# A minibinder against a ferritin-like diiron protein

The starting design is a helical minibinder of 70 residues that rests its first and third helices against the target, a ferritin-like diiron domain-containing protein. All structures and outcomes described here are computed predictions, and none comes from an experiment.

Target sequence: MSEQKTLQHLMDAFAGESQANRKYLAYAKKAEKEGKLNAAKLFQAAADAETLHAHRELELAGKVGSTVDNLKDGIAGETYEFESMYPDFIKVAEAEGNKAAVTTFTFAMKAEEVHAKLYKEALENLDSTEEVFYYLCPVCGNIEKYIPEKCSICNVPGDKFIKY

Starting design: NNNMTEEEVFMYVQGAAGLLKYEYDEDEKTADEVFAGLDELRRKFAENPYKDLVDQHIDEYYDLVERAEQ

In silico complex, binder last:
């Protein structure tokens, strides 16, 4: 048993604030599209506030380690998602006839497998000083180390990828 | 085209429709331009064995953009 309920509460709060962060970012985007610029600014500021809270809670819970530890954690999380979580979700969505959910979960599952491979490469090359860039597909979440002709998961043109 | 598996058709359609939605969200396309792109995508699969599933998927994107316009 955990020595303190507070550790569980830190992780519960982290989860809730992480969800709120993503919701407020989406709300800010909608407000911008509607021309409600003051509301958009407030949603963006509130989203950043949730990030501040979530990061402190995660740190206090002892969940931010060395970069090696964090890469291993990322590999484990991404691997669980593409090997176990999404396949189960897809099976249920198929049985329910929800084709949109099947496709959405499939894109995420394939992207998570790519993320796990990239984290493994980053761990293997952690001390390299060679500069690496990453290119994100804005539709499916695939990541490449170059600008492709088209996304290997969802086929969108490479000129839509976002550089990091 | 007609020799694609069901999964390949869904992934292609999701990618193409998803890009139109992304371009709408980024103000790169108007709603009318997105609807036109969705209509072209529907026509591309008009003779495909999975046409009904493609149309259902496309209709969901229509609804998303229509709701965003209200």
């Amino acid at each position: 048993m955990s020595e303190q309920k507070t550790l569980q509460h830190l992780m519960d709060a982290f989860a809730g604030e992480s969800q709120a962060n993503r919701k407020y970012l989406a709300y800010a985007k909608k407000a911008e599209k509607e021309g409600k610029l003051n509301a958009a600014k407030l949603f963006q500021a509130a989203a950043d506030a949730e990030t501040l809270h979530a990061h402190r809670e995660l740190e206090l819970a002892g969940k931010v380690g060395s970069t090696v530890d964090n890469l291993k954690d990322g590999i484990a999380g991404e691997t669980y998602e593409f090997e176990s979580m999404y396949p189960d979700f897809i099976k249920v969505a198929e049985a329910e006839g929800n084709k949109a959910a099947v496709t959405t979960f499939t894109f995420a599952m394939k992207a998570e497998e790519v993320h796990a491979k990239l984290y493994k490469e980053a761990l293997e090359n952690l001390d390299s000083t060679e500069e690496v860039f990453y290119y994100l597909c804005p539709v499916c979440g695939n990541i490449e180390k170059y600008i492709p002709e088209k996304c290997s998961i969802c086929n969108v043109p490479g000129d839509k990828f976002i550089k990091y | 085209n007609n020799n694609m598996t069901e999964e390949e058709v869904f992934m292609y359609v999701q990618g193409a429709a998803g890009l139109l939605k992304y371009e709408y969200d980024e103000d790169e396309k108007t709603a009318d331009e997105v609807f036109a792109g969705l209509d072209e995508l529907r026509r591309k699969f008009a003779e495909n064995p999975y046409k009904d599933l493609v149309d259902q998927h496309i209709d969901e994107y229509y609804d998303l953009v229509e709701r965003a316009e209200q």

On the binder's first helix, Met11 and Gln14 lie against the target's Phe107, while Leu19 and Tyr22 cover a target loop carrying Pro138 and Val139. The binder's Glu23, Glu26 and Asp27 form salt bridges with the target's Lys160, Lys29 and Lys33, respectively. From the third helix, His57 and Glu60 reach the target's Thr103 and Ala100.

## The two contact helices

What happens when Met11, which rests against the target's Phe107, Lys110 and Ile153, undergoes the replacement Met11Leu? Computed binding stays about level, and the starting design remains the running best. Leucine only grazes the target's Ile153 and Cys154, and the binder's Leu19 loses contact with target Val156. The contacts do not explain why this costs so little.

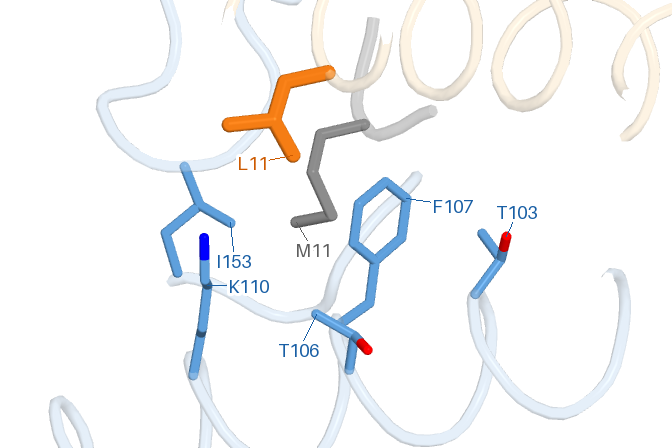
Met11Leu, with the old side chain gray, the new one orange, and target residues including Phe107, Lys110 and Ile153 blue. Dashes in these pictures mark polar contacts in a single prediction; the description keeps to bonds found in a majority of the models.

The binder's Phe10 just brushes the target's Thr103, so what does Phe10Leu do? The calculation favors it, and it becomes the running best. Leu10 makes only light contact with target Lys99 and Thr103, but the binder's Gln14 gains a hydrogen bond to target Thr104. Perhaps the smaller side chain lets the helix settle differently.

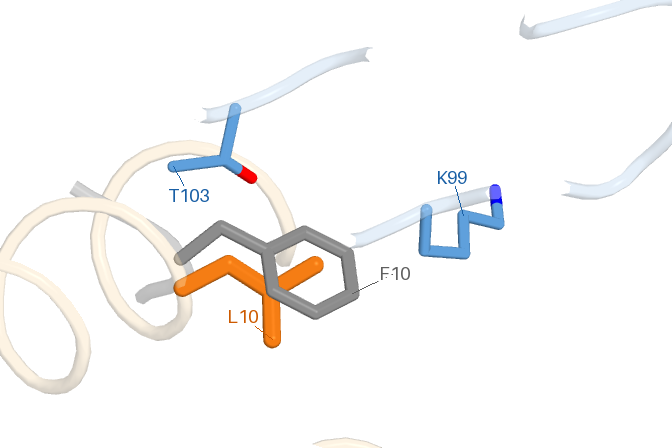
Phe10Leu beside the target's Lys99 and Thr103.

Near the end of the third helix, Arg67 skims the target's Lys30. How does Arg67Gly fare? Predicted binding hardly moves, so arginine stays. Glycine skims the same lysine, and the binder's Met11 picks up contact with target Ile153. The arginine side chain apparently contributes little.

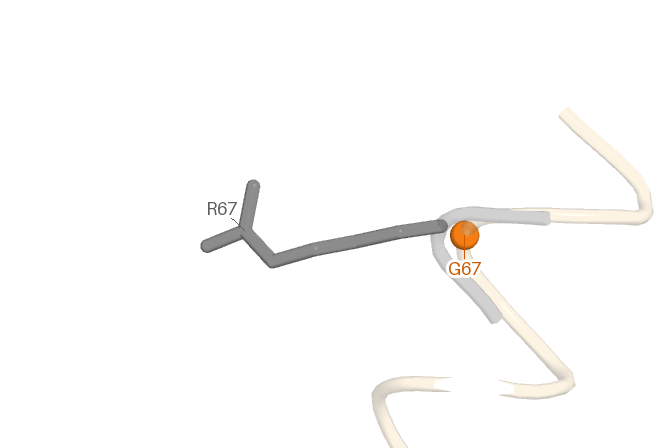
Arg67Gly, with no target residue near enough to be drawn.

In the running best, Leu19 nestles against the target's Val139, Val156 and Lys160, and His57 against its Lys99 and Ala100. What follows from Leu19Ile with His57Tyr? Computed binding goes down, and the pair is dropped. This candidate cannot be placed reliably on the target. Isoleucine's branch near the backbone or tyrosine's larger ring might fit poorly, but their effects cannot be separated.

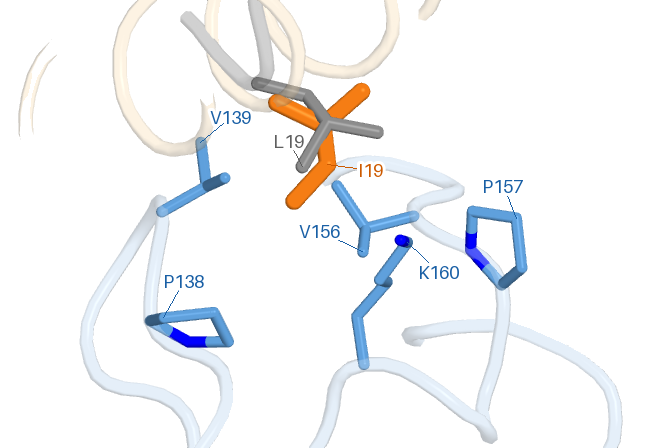
Leu19Ile among target residues including Val139, Val156 and Lys160.

## Along the first helix

Does Asp25Gln matter, given that the binder's aspartate lies at the fringe of target Lys33? The calculation shows no real preference, and the replacement is left behind. Glutamine lightly touches target Lys29 and Lys33, which suggests that this position is too peripheral for its charge to count.

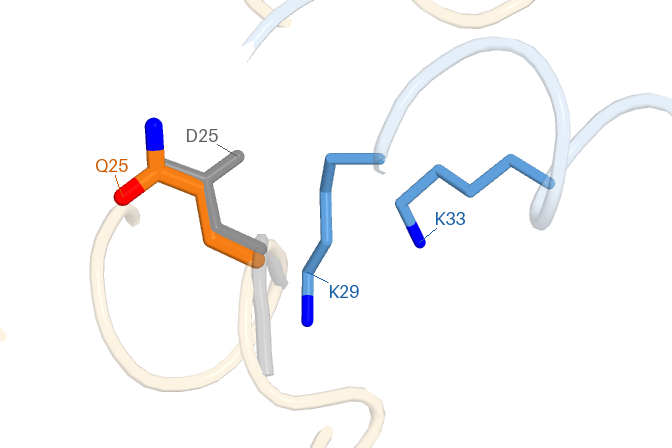
Asp25Gln near the target's Lys29 and Lys33.

The binder's Gly15 sits just within reach of target Phe107, Val139, Cys154 and Val156, while its Tyr22 leans on target Pro138. What comes of Gly15Asn with Tyr22Trp? The pair is strongly disfavored by the calculation and is not kept. No dependable bound arrangement emerges. Both replacements add bulk, so crowding at either site is plausible.

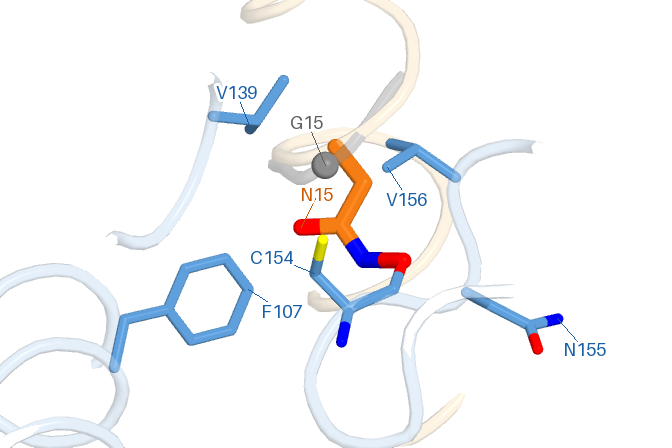
Gly15Asn with target residues including Phe107, Val139 and Cys154.

How about Leu10Tyr with Leu19Lys, where the first leucine grazes target Lys99 and Thr103 and the second lies against target Val139, Val156 and Lys160? Together they are predicted to diminish binding, so both leucines stay. The candidate's placement is uncertain. A positive charge beside two valines and another lysine looks unsuitable, although the tyrosine could also be responsible.

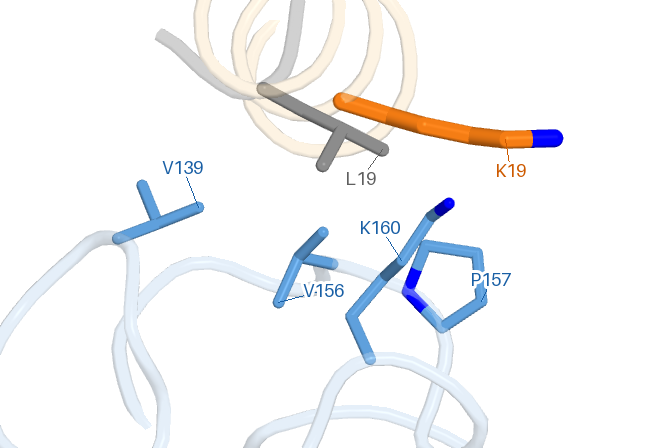
Leu19Lys beside the target's Val139, Val156, Pro157 and Lys160.

Gly15 faces a largely nonpolar patch, the target's Phe107, Val139, Cys154 and Val156. What does Gly15Phe do by itself? Computed binding falls steeply, and glycine is retained. The prediction yields no trustworthy complex. The helix probably approaches the target so closely here that a ring has no room, however well its chemistry matches.

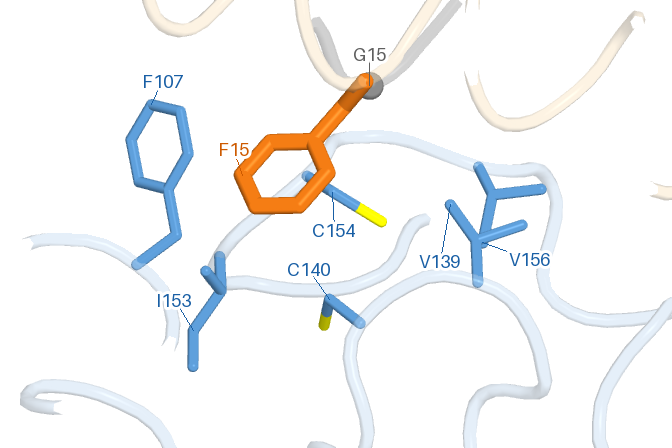
Gly15Phe amid target residues including Phe107, Val139, Cys154 and Val156.

The binder's Gln14 contacts target Thr103 and Phe107 and hydrogen-bonds to Thr104, whereas Asp39, on the binder's second helix, has no lasting target contact. Where do Gln14Ser and Asp39Glu lead? Predicted binding is much the same, and this candidate is set aside. Ser14 hydrogen-bonds to Thr103 instead and still meets Phe107, while Glu39 finds no steady partner. One hydrogen bond may simply stand in for another.

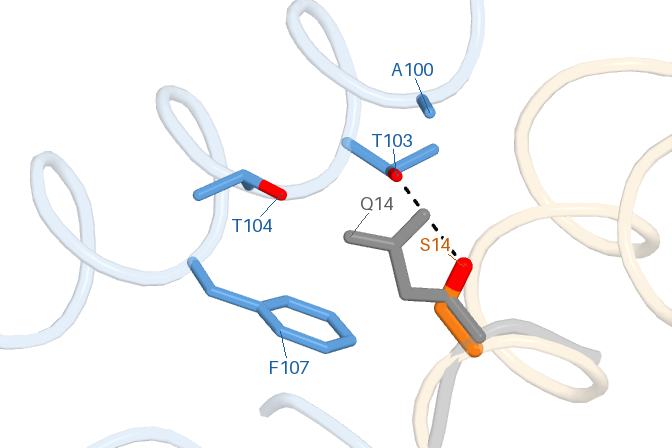
Gln14Ser with the target's Ala100, Thr103, Thr104 and Phe107.

What if Gln14His alters that same glutamine, while Gly15Ile replaces the glycine facing target Phe107 and Val139? The calculation heavily disfavors the combination, leaving the running best unchanged. New contacts cannot be assigned with confidence. Crowding at position 15 would agree with the phenylalanine result, though histidine's share is unknown.

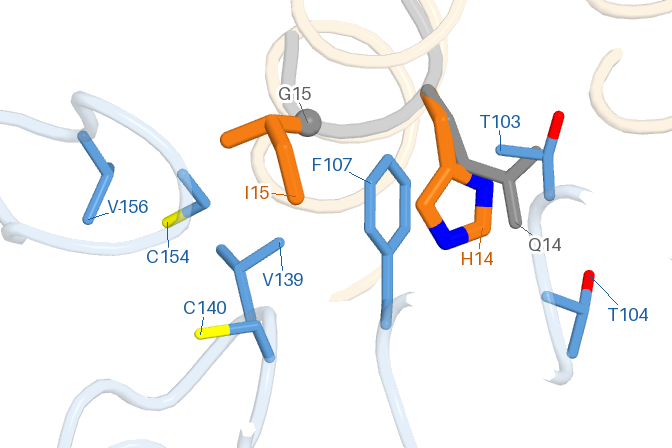
Gln14His and Gly15Ile near target residues including Thr103, Phe107 and Val139.

The binder's Tyr24 lies along target Lys33 and also makes a backbone hydrogen bond to it. What is the effect of removing its hydroxyl through Tyr24Phe? Computed binding is essentially unchanged, and tyrosine remains. Phenylalanine preserves both interactions, so the hydroxyl seems dispensable.

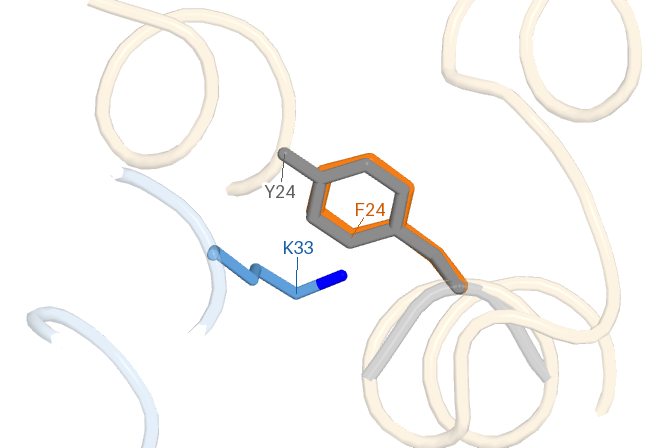
Tyr24Phe next to the target's Lys33.

## The third helix and the first, side by side

Gln14 still meets target Thr103, Thr104 and Phe107, and the binder's His57 meets target Lys99 and Ala100. How does Gln14Ser do when paired with His57Ile? This candidate is predicted to boost binding and becomes the running best, carrying both replacements forward. Ser14 hydrogen-bonds to Thr103 and fits against it and Phe107. Ile57 contacts Lys99, as the binder's Leu53 and Gln56 now do, and its Glu60 regains Ala100.

A compact hydrophobic residue at position 57 may seat the third helix better. Serine's neutral showing alongside Asp39Glu fits that reading, but neither replacement is tested alone.

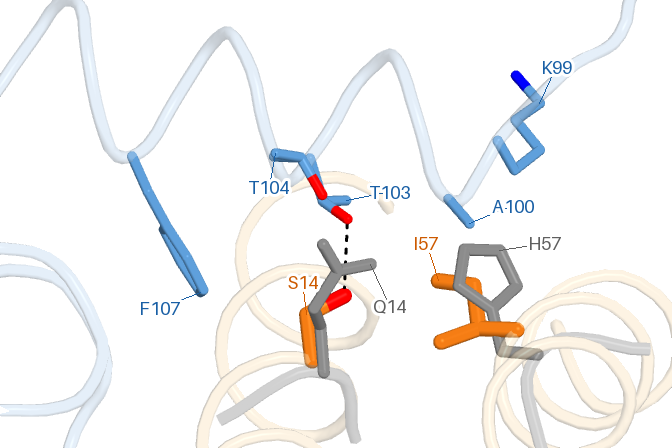
Gln14Ser and His57Ile with target residues including Lys99, Thr103 and Phe107.

What results from Gly15Glu with Glu23Thr, which change the glycine beside the target's nonpolar patch and the glutamate paired with target Lys160? Computed binding drops sharply, and neither is kept. The binder's position is unresolved. Forcing a charge into a tight nonpolar space and giving up a salt bridge could both contribute.

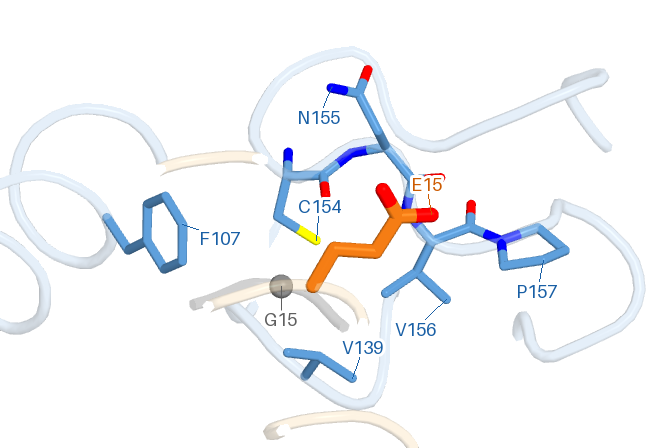
Gly15Glu among target residues including Phe107, Val139 and Val156.

The binder's Gly18 has only glancing contact with target Val139, and its Leu53 rests on target Lys99. How do the larger side chains of Gly18Phe and Leu53Trp fare? They are disfavored by the calculation and discarded. Phe18 lies against Val139 and Trp53 against Lys99, but the binder's Asp25 loses a backbone hydrogen bond to target Lys29. Accommodating one or both rings may shift the binder.

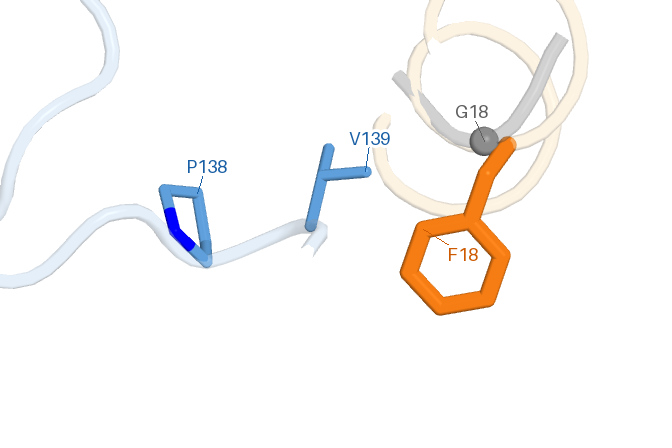
Gly18Phe beside the target's Pro138 and Val139.

In the running best, Tyr24 flanks target Lys33, while Gln56 touches target Lys99 and hydrogen-bonds to the backbone of Gly97 and Lys99. What do Tyr24Glu and Gln56Tyr bring? They are predicted to diminish binding greatly and go no further. Glu24 keeps the backbone hydrogen bond to Lys33 but loses the ring's packing. Tyr56 still touches Lys99 but lacks glutamine's hydrogen bonds. Either loss could matter, and a new backbone hydrogen bond between binder Arg67 and target Lys30 evidently does not compensate.

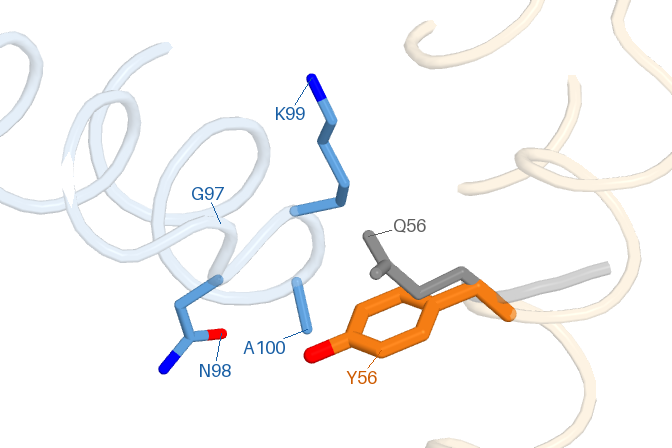
Gln56Tyr with the target's Gly97, Asn98, Lys99 and Ala100.

## Around the target's lysines

The binder's Glu26 forms a salt bridge with target Lys29. What happens when Glu26Gln removes the charge? Computed binding holds roughly steady, and glutamate stays. Glutamine merely brushes the lysine, so this bridge seems to be worth little, perhaps because water competes for both partners.

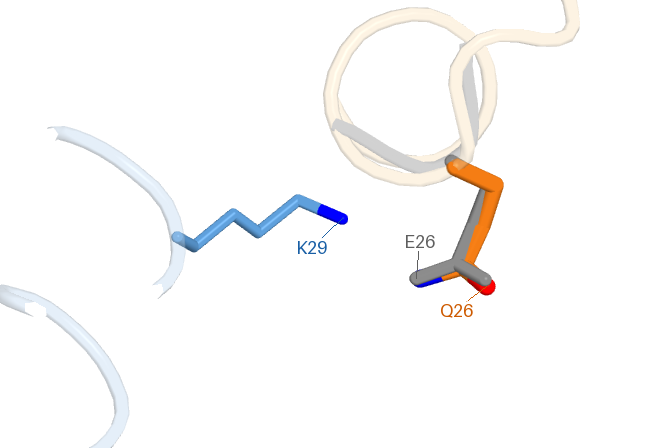
Glu26Gln near the target's Lys29.

And what of Leu53Asp, which puts a charge where leucine lies against target Lys99? Computed binding goes up, making this the running best. Asp53 maintains the close contact and adds a salt bridge to Lys99. Leucine and tryptophan can lie along the lysine, but aspartate also complements its charge, which is the likely advantage.

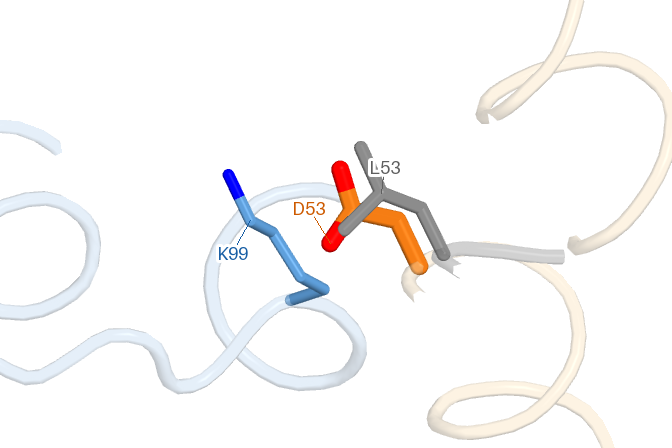
Leu53Asp beside the target's Lys99.

The binder's Tyr12 contacts target Asn155, and its Glu60 contacts target Ala100. How does the calculation treat Tyr12Phe with Glu60Asp? It disfavors the pair, which is not carried forward. Both contacts persist, yet binder Tyr24 loses its backbone hydrogen bond to target Lys33. The local contacts offer no explanation, and neither replacement can be singled out.

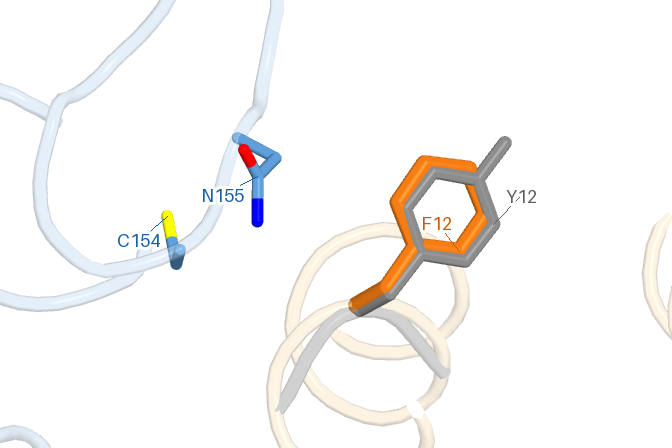
Tyr12Phe with the target's Cys154 and Asn155.

The binder's Ile57 now sits against target Lys99 and Ala100. What does Ile57Ala do? Computed binding goes down by a large margin, so isoleucine stays. Alanine makes no persistent target contact. Binder Ser14 loses its hydrogen bond to target Thr103, and Gln56 its bond to the Lys99 backbone, although binder Met11 gains contact with target Ile153. Isoleucine's bulk probably braces the surrounding interface.

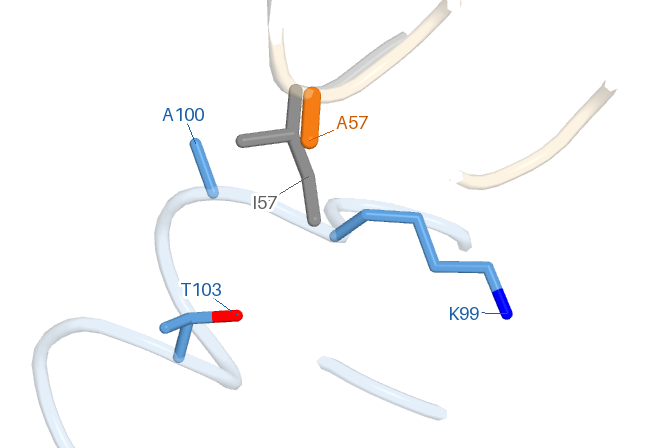
Ile57Ala near the target's Lys99, Ala100 and Thr103.

## The whole interface

The best design overall carries Phe10Leu, Gln14Ser, Leu53Asp and His57Ile. The calculation strongly favors it over the starting design and predicts its interface with confidence.

Final design: NNNMTEEEVLMYVSGAAGLLKYEYDEDEKTADEVFAGLDELRRKFAENPYKDDVDQIIDEYYDLVERAEQ

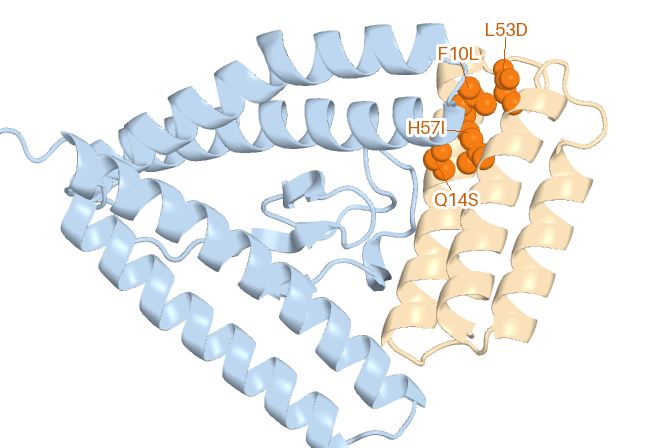
The final complex, with the target pale blue, the binder pale orange, and side chains that differ from the start as orange spheres.

On the binder's first helix, the predictions favor glycine at position 15, facing the target's nonpolar patch. Every candidate with a larger residue there fares far worse, though only phenylalanine is tested alone. Around it, the favored design has leucine at 10, a hydrophobic residue at 11, a hydrogen-bonding side chain at 14, and leucine at 19 against the target's valines. Keeping Gly18, Leu19, Tyr22, Glu23 and a ring at 24 is prudent, although the evidence against changing them comes from paired replacements.

On the third helix, the predictions favor surrounding the target's Lys99 with an acid at 53, a glutamine at 56 that reaches the target backbone, and a substantial hydrophobic side chain such as isoleucine at 57. They are largely indifferent to losing the charge at binder positions 25, 26 or 67. What they most clearly advise against is adding bulk at 15 or cutting position 57 down to alanine.